# Fitting a nanobody to an alanine-rich helix and loop on flavodoxin

Flavodoxins are small electron-transfer proteins that carry a flavin cofactor. The site considered here, on a flavodoxin from Corynebacterium, is a stretch of helix running into a loop. Much of its surface is alanine and glycine, which give a binder little to grip, while charged side chains sit among them. A good binder has to fill shallow greasy ground and still satisfy the polar groups beside it.

Target, flavodoxin: MKALILHESYFGNTKTVAESIAAGISDRGVTTLVTPIADAPDELPEDLDILILGAPTHDRKLPSAASRDKAVAAGGAPTSRGVADWLDQAELPEHLYIAVFDTSTGKNWLSGSAAKRMAKLLGQRKPPLKPILKTFLVSGNEGPLADGELDAARTWGRLLAADARQKHLQNQ

Starting nanobody: EVQLVESGGGQVETGGSLRLSCQASGSISSLYAVAWFRQRPGKEREFVATIIIESGSTTYGSSVKGRFTISRDNAKSTVYLQMNSLKPEDTAVYYCYASRNGRQSWGQGTQVTVSS

Predicted starting complex, target first:
């Protein structure tokens, strides 16, 4: 099985979570690549089994053109595009196992999140896709990650790999 | 799309000063921000300084704060980085960056070398 993790990160927190998720997936013997969204392929490999998308939550949503400018003006790493831009153009196989995550100062159904926005965009596709969602906490927009979040990210990676493998066997 | 051209790089001794220039095509008054980034040998590109064009507000990386000053001249469509008290650790390729409505432009970079 093969996994790809695409991340949008301005201060390194989302990237670090993506790397910990990848370590968890690799703990289950799944080949995993972690790539910044700016370098993501427009067409996914045909043999891809698992796709994971990660982005920071800006103003209860995915980063916008304006919020991206503010992040870079505050010293964040620039990116040529965001996850929303990539999703608008990407072709996604309907059998792909999909998970999404965000990094946020708040979590829960009341705060809004980048993960919820990604899930909505995926659900609006034809055919609709329903990802598994997770939020990882940061102390502020620039970080750091809250204590225990990297361990939680690695655990989540192991769970995603196990779940994807079980669903792959059921579909054979 | 805004075109950016850096100049003013070169070699200087520790403790010396250089002034980098970033000239933009067209007026900079329509840009959101102009910034300087640098890439030190073997390192990822890192933030140096930014200026918000409308407000004139500035932000500096911790390693350069107090030594570097970013400024603008709207009439010349140019942003400057005054680098004082230079250290060998400041040796890098310096890149100008600009954003407008989420569109990003980069210069080609100018080399700064600080000798011991």
């Amino acid at each position: 099985m093969k996994a790809l993790i695409l991340h949008e990160s301005y201060f390194g927190n989302t990237k670090t979570v993506a790397e910990s998720i990848a370590a968890g997936i690799s703990d289950r013997g799944v080949t995993t690549l972690v790539t910044p969204i700016a370098d993501a392929p427009d067409e996914l490999p045909e043999d891809l089994d698992i796709l994971i998308l990660g982005a920071p939550t800006h103003d209860r949503k995915l980063p916008s053109a304006a919020s991206r400018d503010k992040a870079v003006a505050a010293g964040g790493a620039p990116t040529s595009r965001g996850v929303a831009d990539w999703l608008d153009q990407a072709e996604l196989p309907e059998h792909l196992y999909i998970a999404v995550f965000d990094t946020s100062t708040g979590k829960n159904w009341l705060s809004g999140s980048a993960a919820k926005r990604m899930a909505k965009l995926l659900g609006q596709r034809k055919p609709p896709l329903k990802p598994i969602l997770k939020t990882f906490l940061v102390s502020g927009n620039e970080g750091p990650l809250a204590d225990g979040e990297l361990d939680a990210a690695r655990t989540w990676g192991r769970l995603l790999a196990a779940d994807a493998r079980q669903k792959h066997l059921q579909n054979q | 799309e805004v075109q950016l051209v850096e100049s003013g790089g070169g070699q200087v001794e520790t403790g010396g000063s250089l002034r980098l220039s970033c000239q933009a095509s067209g007026s900079i008054s329509s840009l959101y921000a102009v910034a300087w980034f640098r890439q030190r040998p073997g390192k990822e590109r890192e933030f140096v300084a930014t200026i918000i064009i409308e407000s004139g507000s500035t932000t500096y990386g911790s390693s350069v704060k107090g030594r570097f000053t970013i400024s603008r001249d709207n009439a010349k469509s140019t942003v400057y980085l005054q680098m004082n008290s230079l250290k060998p650790e400041d040796t890098a390729v310096y890149y100008c960056y600009a954003s407008r409505n989420g569109r990003q432009s980069w210069g080609q970079g100018t080399q700064v070398t600080v000798s011991s």

Both structures and outcomes here are computed, not measured: likely, but unverified. Numbering is sequential along each chain.

The target's helix contributes A65, R68, D69, K70, V72, A73 and A74; its loop adds G75, G76, P78, T79 and S80. In the starting model, the nanobody's Y32 lies on D69, K70 and A73, T50 covers A73, and Y97 meets V72. Framework residues F37, F47 and W106 cover V72, G75 and P78, while G102 and Q104 form hydrogen bonds to D69 and T79.

## CDR1 and CDR3, from D69 to T79

The first design makes the mutation A33F in CDR1. For this variant, the predicted strength of binding grows by a large margin. A33 only grazes the target's A73, whereas F33 covers D69, V72 and A73. The likely reason is size: a broad aromatic ring fills greasy space that a methyl group leaves open. Elsewhere, the binder's S99 gains a hydrogen bond to D69 while G102 loses its backbone one. A33F becomes the current lead.

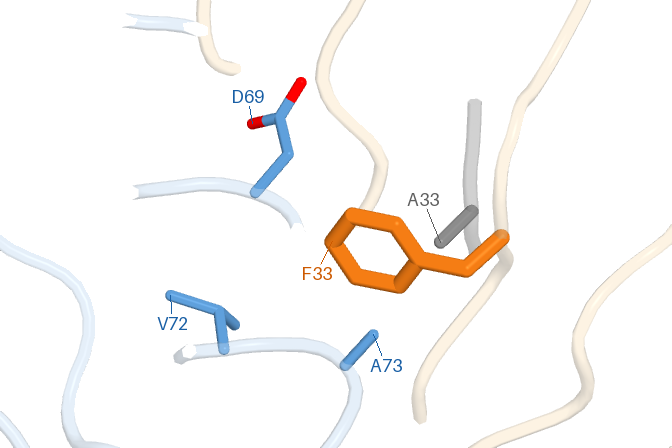
Close-up of A33F with target residues D69, V72 and A73; the old side chain is gray, the new one orange and the target's residues blue. These views use one predicted model apiece and draw its polar contacts as dashes; the text goes by what most predictions agree on, which may be fewer bonds.

Next comes Y32D, also in CDR1. If tested, it should come out far behind the current lead. Y32 rests on the target's D69, K70 and A73; with aspartate there, the model finds no placement it can trust. A small, negatively charged side chain probably cannot replace an aromatic ring beside the target's own acid. Y32 stays.

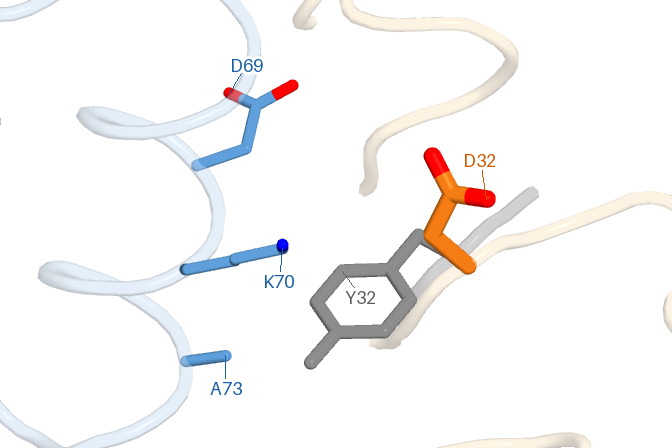
Close-up of Y32D with target residues D69, K70 and A73.

The third design, Q104G, is in CDR3. In a word, the prediction is neutral. Q104's side chain hydrogen-bonds to the backbone of the target's T79, and glycine, with no side chain, makes no lasting contact. That bond therefore seems to add little overall. The current lead keeps Q104.

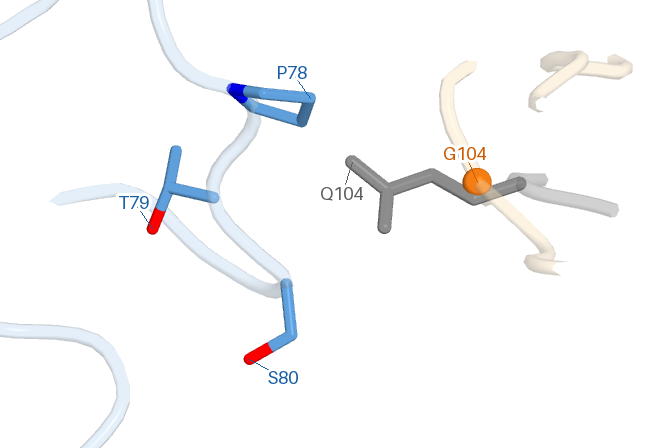
Close-up of Q104G with target residues P78, T79 and S80.

Y32W swaps one aromatic residue for another. When it is applied, contact with the target should weaken, a plain step down though not a collapse. Tryptophan still lies against D69, K70 and A73, just as tyrosine does, so the listed neighbors don't explain the loss. The lead is unchanged.

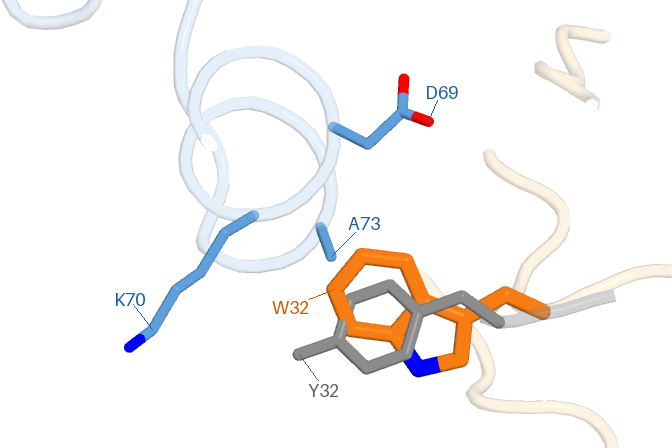
Close-up of Y32W with target residues D69, K70 and A73.

Y32E puts the longer acid at the same position. Placed in the current lead, it is predicted to shift binding unfavorably, and by a lot. The tyrosine's contacts with D69, K70 and A73 give way to an uncertain pose. As with aspartate, negative charge near D69 is the likely problem, and glutamate's extra length doesn't rescue it. Y32 remains.

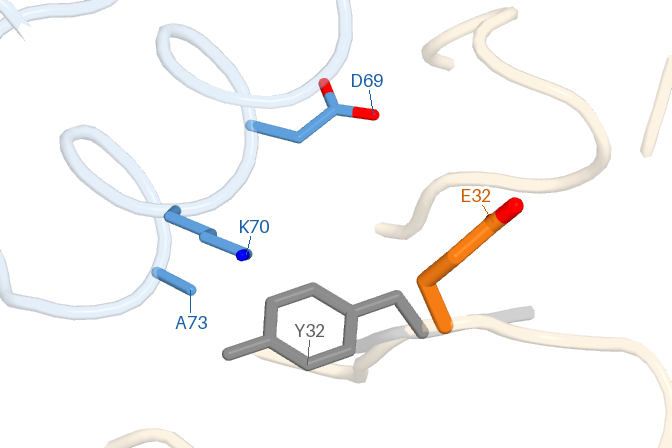
Close-up of Y32E with target residues D69, K70 and A73.

## CDR2 over A73

T50S trims one methyl group from a CDR2 side chain. For this variant, the predicted strength of binding grows, a plain gain. In the current lead, T50 covers the target's A73 and its side chain hydrogen-bonds to that residue's backbone; S50 does both as well. What changes is nearby, where the binder's T59 now reaches A74. Perhaps the smaller side chain lets the loop settle closer. T50S joins A33F in the current lead.

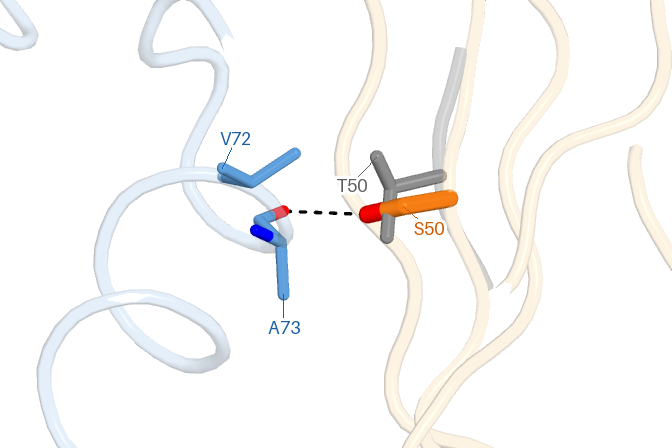
Close-up of T50S with target residues V72 and A73.

S50I replaces that serine with a bulky hydrocarbon. If tested, it should come out far behind the current lead. S50's contact and hydrogen bond at A73 are no longer reliably modelled. Isoleucine has no hydroxyl to offer A73's backbone, which probably matters more than its extra greasy surface. S50 is kept.

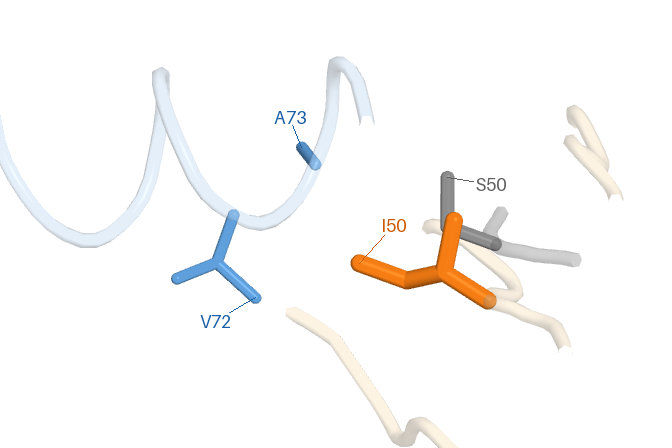
Close-up of S50I with target residues V72 and A73.

## CDR1 at 32 and CDR3 at 97

Y32A cuts the CDR1 tyrosine back to a methyl group. In a word, the prediction is much worse. In the current lead, Y32 lies on the target's D69 and K70; A32 does no more than graze D69. Here the loss is easy to read: the ring's surface is gone, and nothing replaces it. The tyrosine stays.

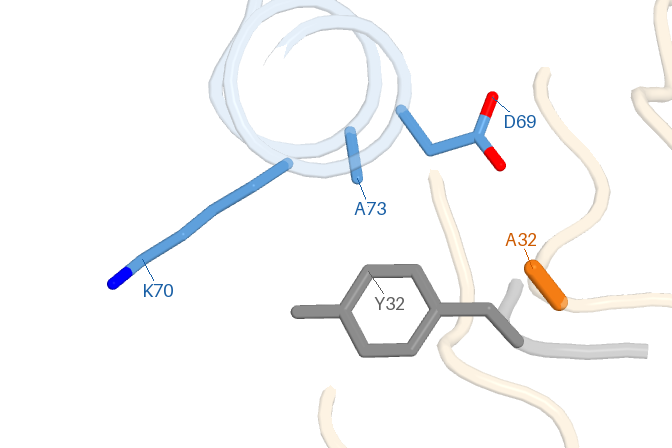
Close-up of Y32A with target residues D69, K70 and A73.

Y97N turns to CDR3. When it is applied, contact with the target should weaken severely. Y97 covers the target's V72 and P78, and the asparagine variant has no dependable pose. Asparagine is smaller, polar and not aromatic, so it is probably a poor partner for two greasy residues. Y97 remains in the lead.

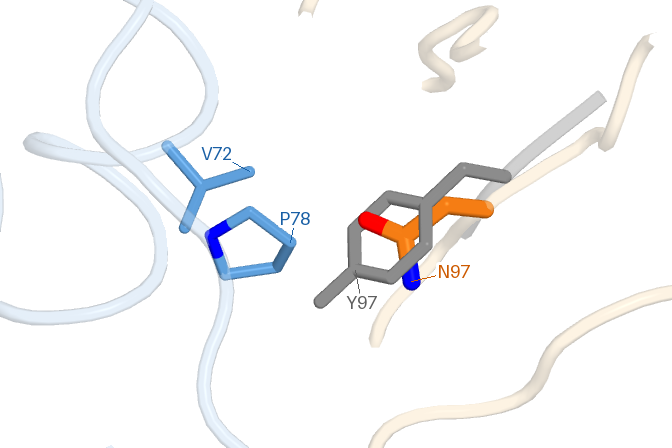
Close-up of Y97N with target residues V72 and P78.

Y32D returns, this time in a lead that also carries T50S. Placed there, it is again predicted to shift binding unfavorably by a large margin. This time the model does show where the side chain goes: D32 sits close to the target's D69, in place of a ring that touched D69 and K70. Two negative charges side by side should repel. The lead stands.

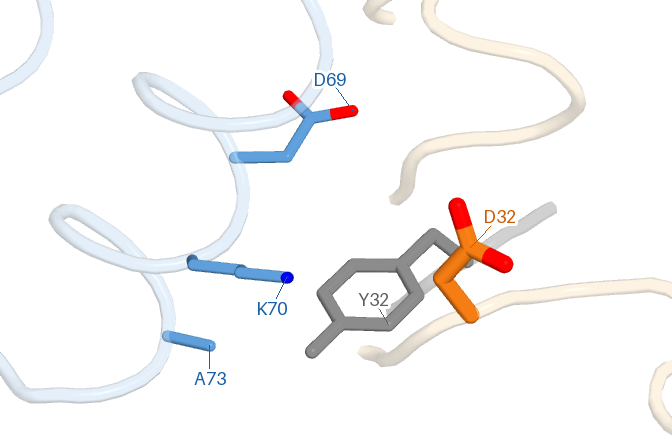
Close-up of Y32D with target residues D69, K70 and A73.

## The CDR3 tip and the center of CDR1

N101T is a modest polar swap in CDR3. For this variant, the predicted strength of binding persists, about level with the lead. N101 only brushes the target's A65, and T101 makes no steady contact at all. With so little at stake in the side chain, a small change here is understandable. N101 is retained.

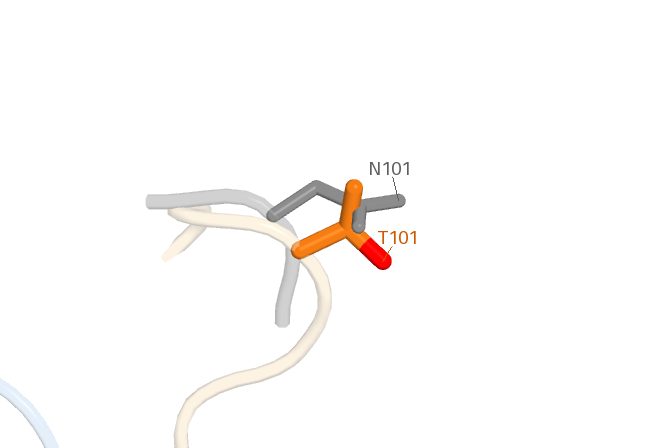
Close-up of N101T, with no target residue close enough to be drawn.

F33Y adds a single hydroxyl to the CDR1 phenylalanine. If tested, it should come out far behind the current lead. F33 covers the target's D69, V72 and A73, and the model cannot place Y33 with confidence. A polar group added to a ring in greasy surroundings may be the cost. F33 stays.

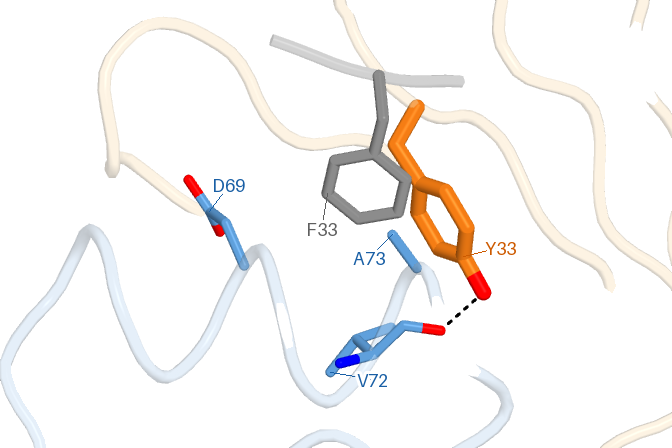
Close-up of F33Y with target residues D69, V72 and A73.

F33W keeps the position aromatic but enlarges it. In a word, the prediction is much worse. The contacts with D69, V72 and A73 again dissolve into an unclear pose. Tryptophan is greasy enough, so its bulk is the likelier obstacle. The lead still carries F33.

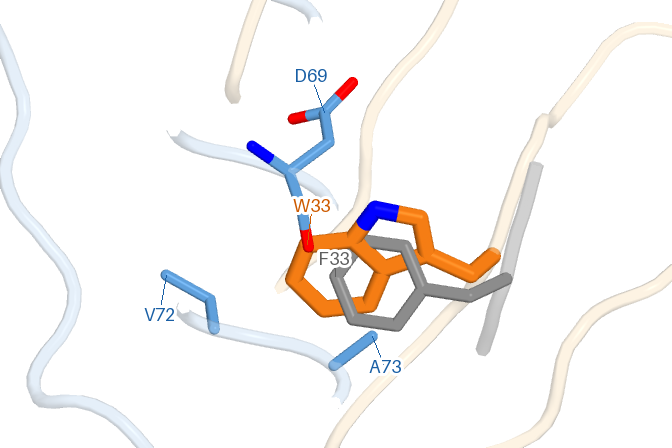
Close-up of F33W with target residues D69, V72 and A73.

S99Y puts a large aromatic residue in CDR3. When it is applied, contact with the target should weaken sharply. S99 hydrogen-bonds to the target's D69, a link the model no longer supports with confidence. Tyrosine also has a hydroxyl, so its much greater size is the more likely trouble. S99 is kept.

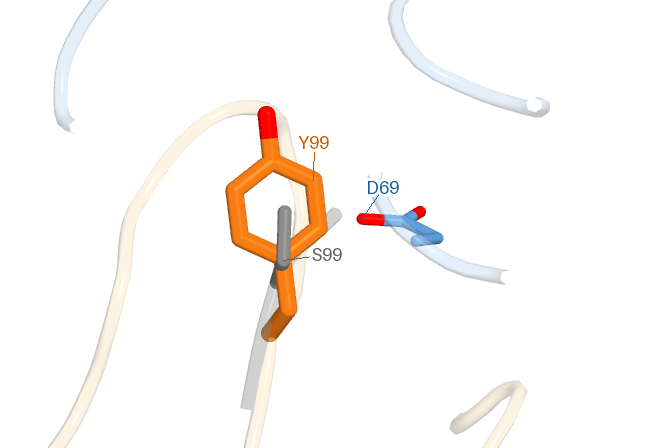
Close-up of S99Y with target residue D69.

## CDR2 at A73, then CDR3 from A65 to P78

S50V tries a smaller hydrocarbon than isoleucine in CDR2. Placed in the current lead, it is predicted to shift binding unfavorably, once more by a large margin. S50's side-chain hydrogen bond to A73's backbone has no counterpart in valine, and no trustworthy pose emerges. Valine is close to threonine in size, which again points to the missing hydroxyl. S50 remains.

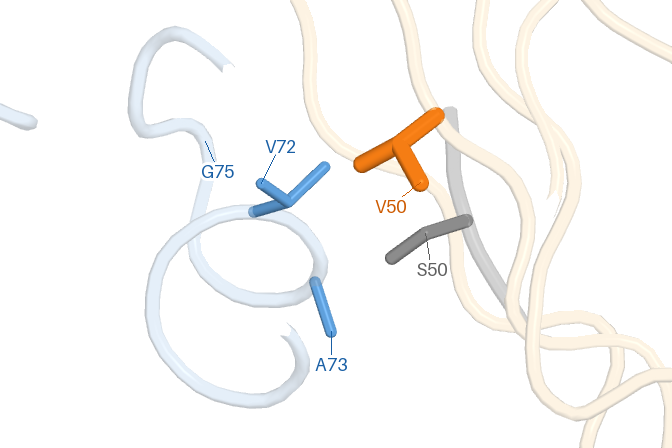
Close-up of S50V with target residues V72, A73 and G75.

G102A adds one methyl group in CDR3. For this variant, the predicted strength of binding grows, a plain gain. G102 merely skims the target's A65; A102 rests firmly on it, and its backbone hydrogen-bonds to D69. The methyl probably supplies just enough greasy surface to meet another small residue. G102A is carried forward with A33F and T50S.

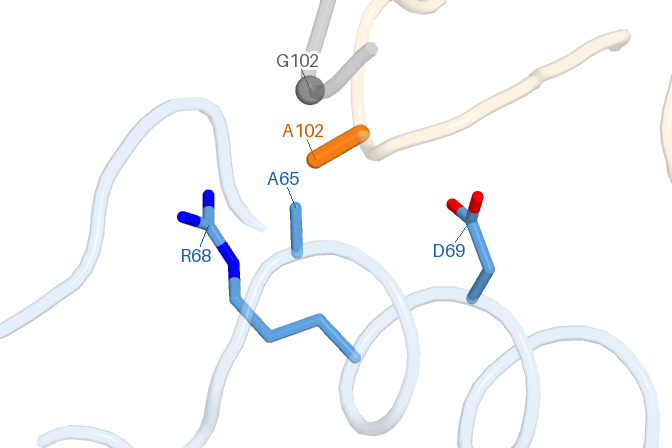
Close-up of G102A with target residues A65, R68 and D69.

N101I places a hydrocarbon side chain next door. If tested, it should come out far behind the current lead. In this lead, N101's backbone hydrogen-bonds to the target's D69, but the isoleucine variant has no settled pose. A side-chain swap need not remove a backbone bond; isoleucine's greasy character, unlike that of asparagine or threonine, may disturb the loop. N101 stays.

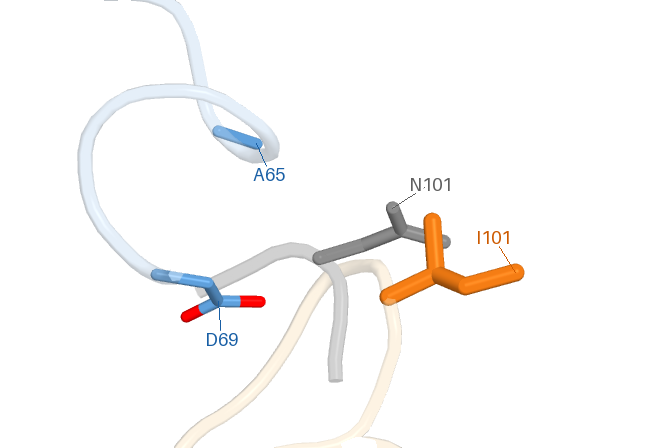
Close-up of N101I, the variant laid onto the earlier design's pose, with target residues A65 and D69.

Y97R exchanges the CDR3 tyrosine for a long, positively charged side chain. In a word, the prediction is much worse. Y97's hold on V72 and P78 is replaced by an uncertain arrangement. Arginine has length but no aromatic ring, and its charge gains little from two greasy neighbors. Y97 is kept.

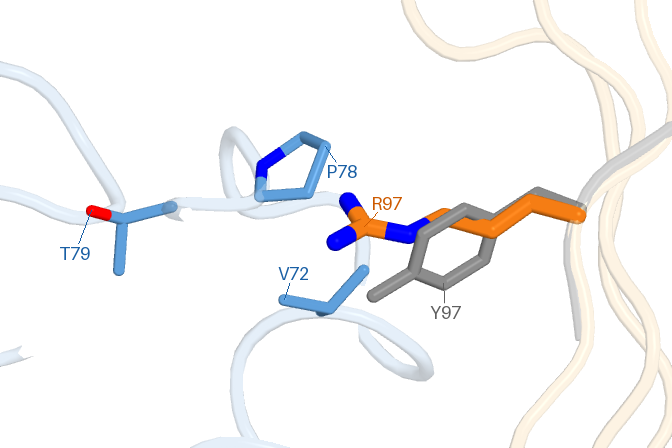
Close-up of Y97R, the variant laid onto the earlier design's pose, with target residues V72, P78 and T79.

## The overall best

The best design is A33F/T50S/G102A, predicted to bind far better than the starting nanobody.

Final nanobody: EVQLVESGGGQVETGGSLRLSCQASGSISSLYFVAWFRQRPGKEREFVASIIIESGSTTYGSSVKGRFTISRDNAKSTVYLQMNSLKPEDTAVYYCYASRNARQSWGQGTQVTVSS

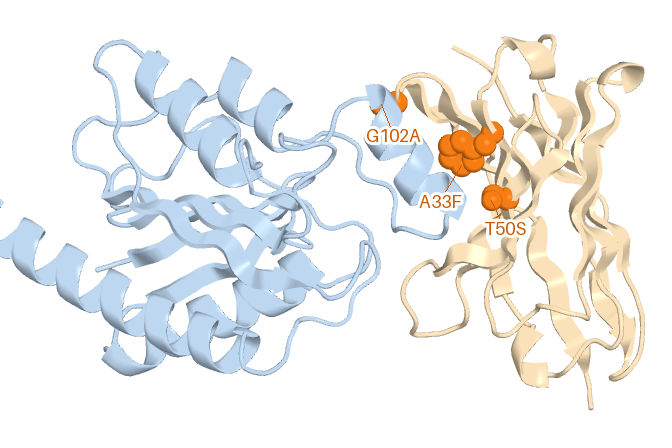
The whole final complex, with the target pale blue, the binder pale orange and the side chains that differ from the start shown as orange spheres.

## What this target wants from a binder

The predictions favor matching each side chain closely to the small residues of the helix. At binder position 33, facing D69, V72 and A73, they favor phenylalanine: alanine looks too small, while tyrosine and tryptophan both fare far worse. At position 32, beside D69 and K70, they favor tyrosine. Tryptophan is a lesser step down, alanine a large one, and both acids are poor choices near D69.

Position 50 wants a small side chain with a hydroxyl for A73's backbone. Serine is favored over threonine, and valine and isoleucine are best avoided. Position 97 appears to need its aromatic ring against V72 and P78, though only asparagine and arginine have been tried in its place.

Along the rest of CDR3, small is the safer choice. Serine at 99 suits D69 better than tyrosine, and alanine at 102 improves on glycine beside A65. Position 101 tolerates threonine, at least before G102A is present, but not isoleucine once it is. Position 104 looks free to change, since losing its hydrogen bond to T79 costs little. The framework residues F37, F47 and W106 also touch the loop, but they are untested, so their importance remains open.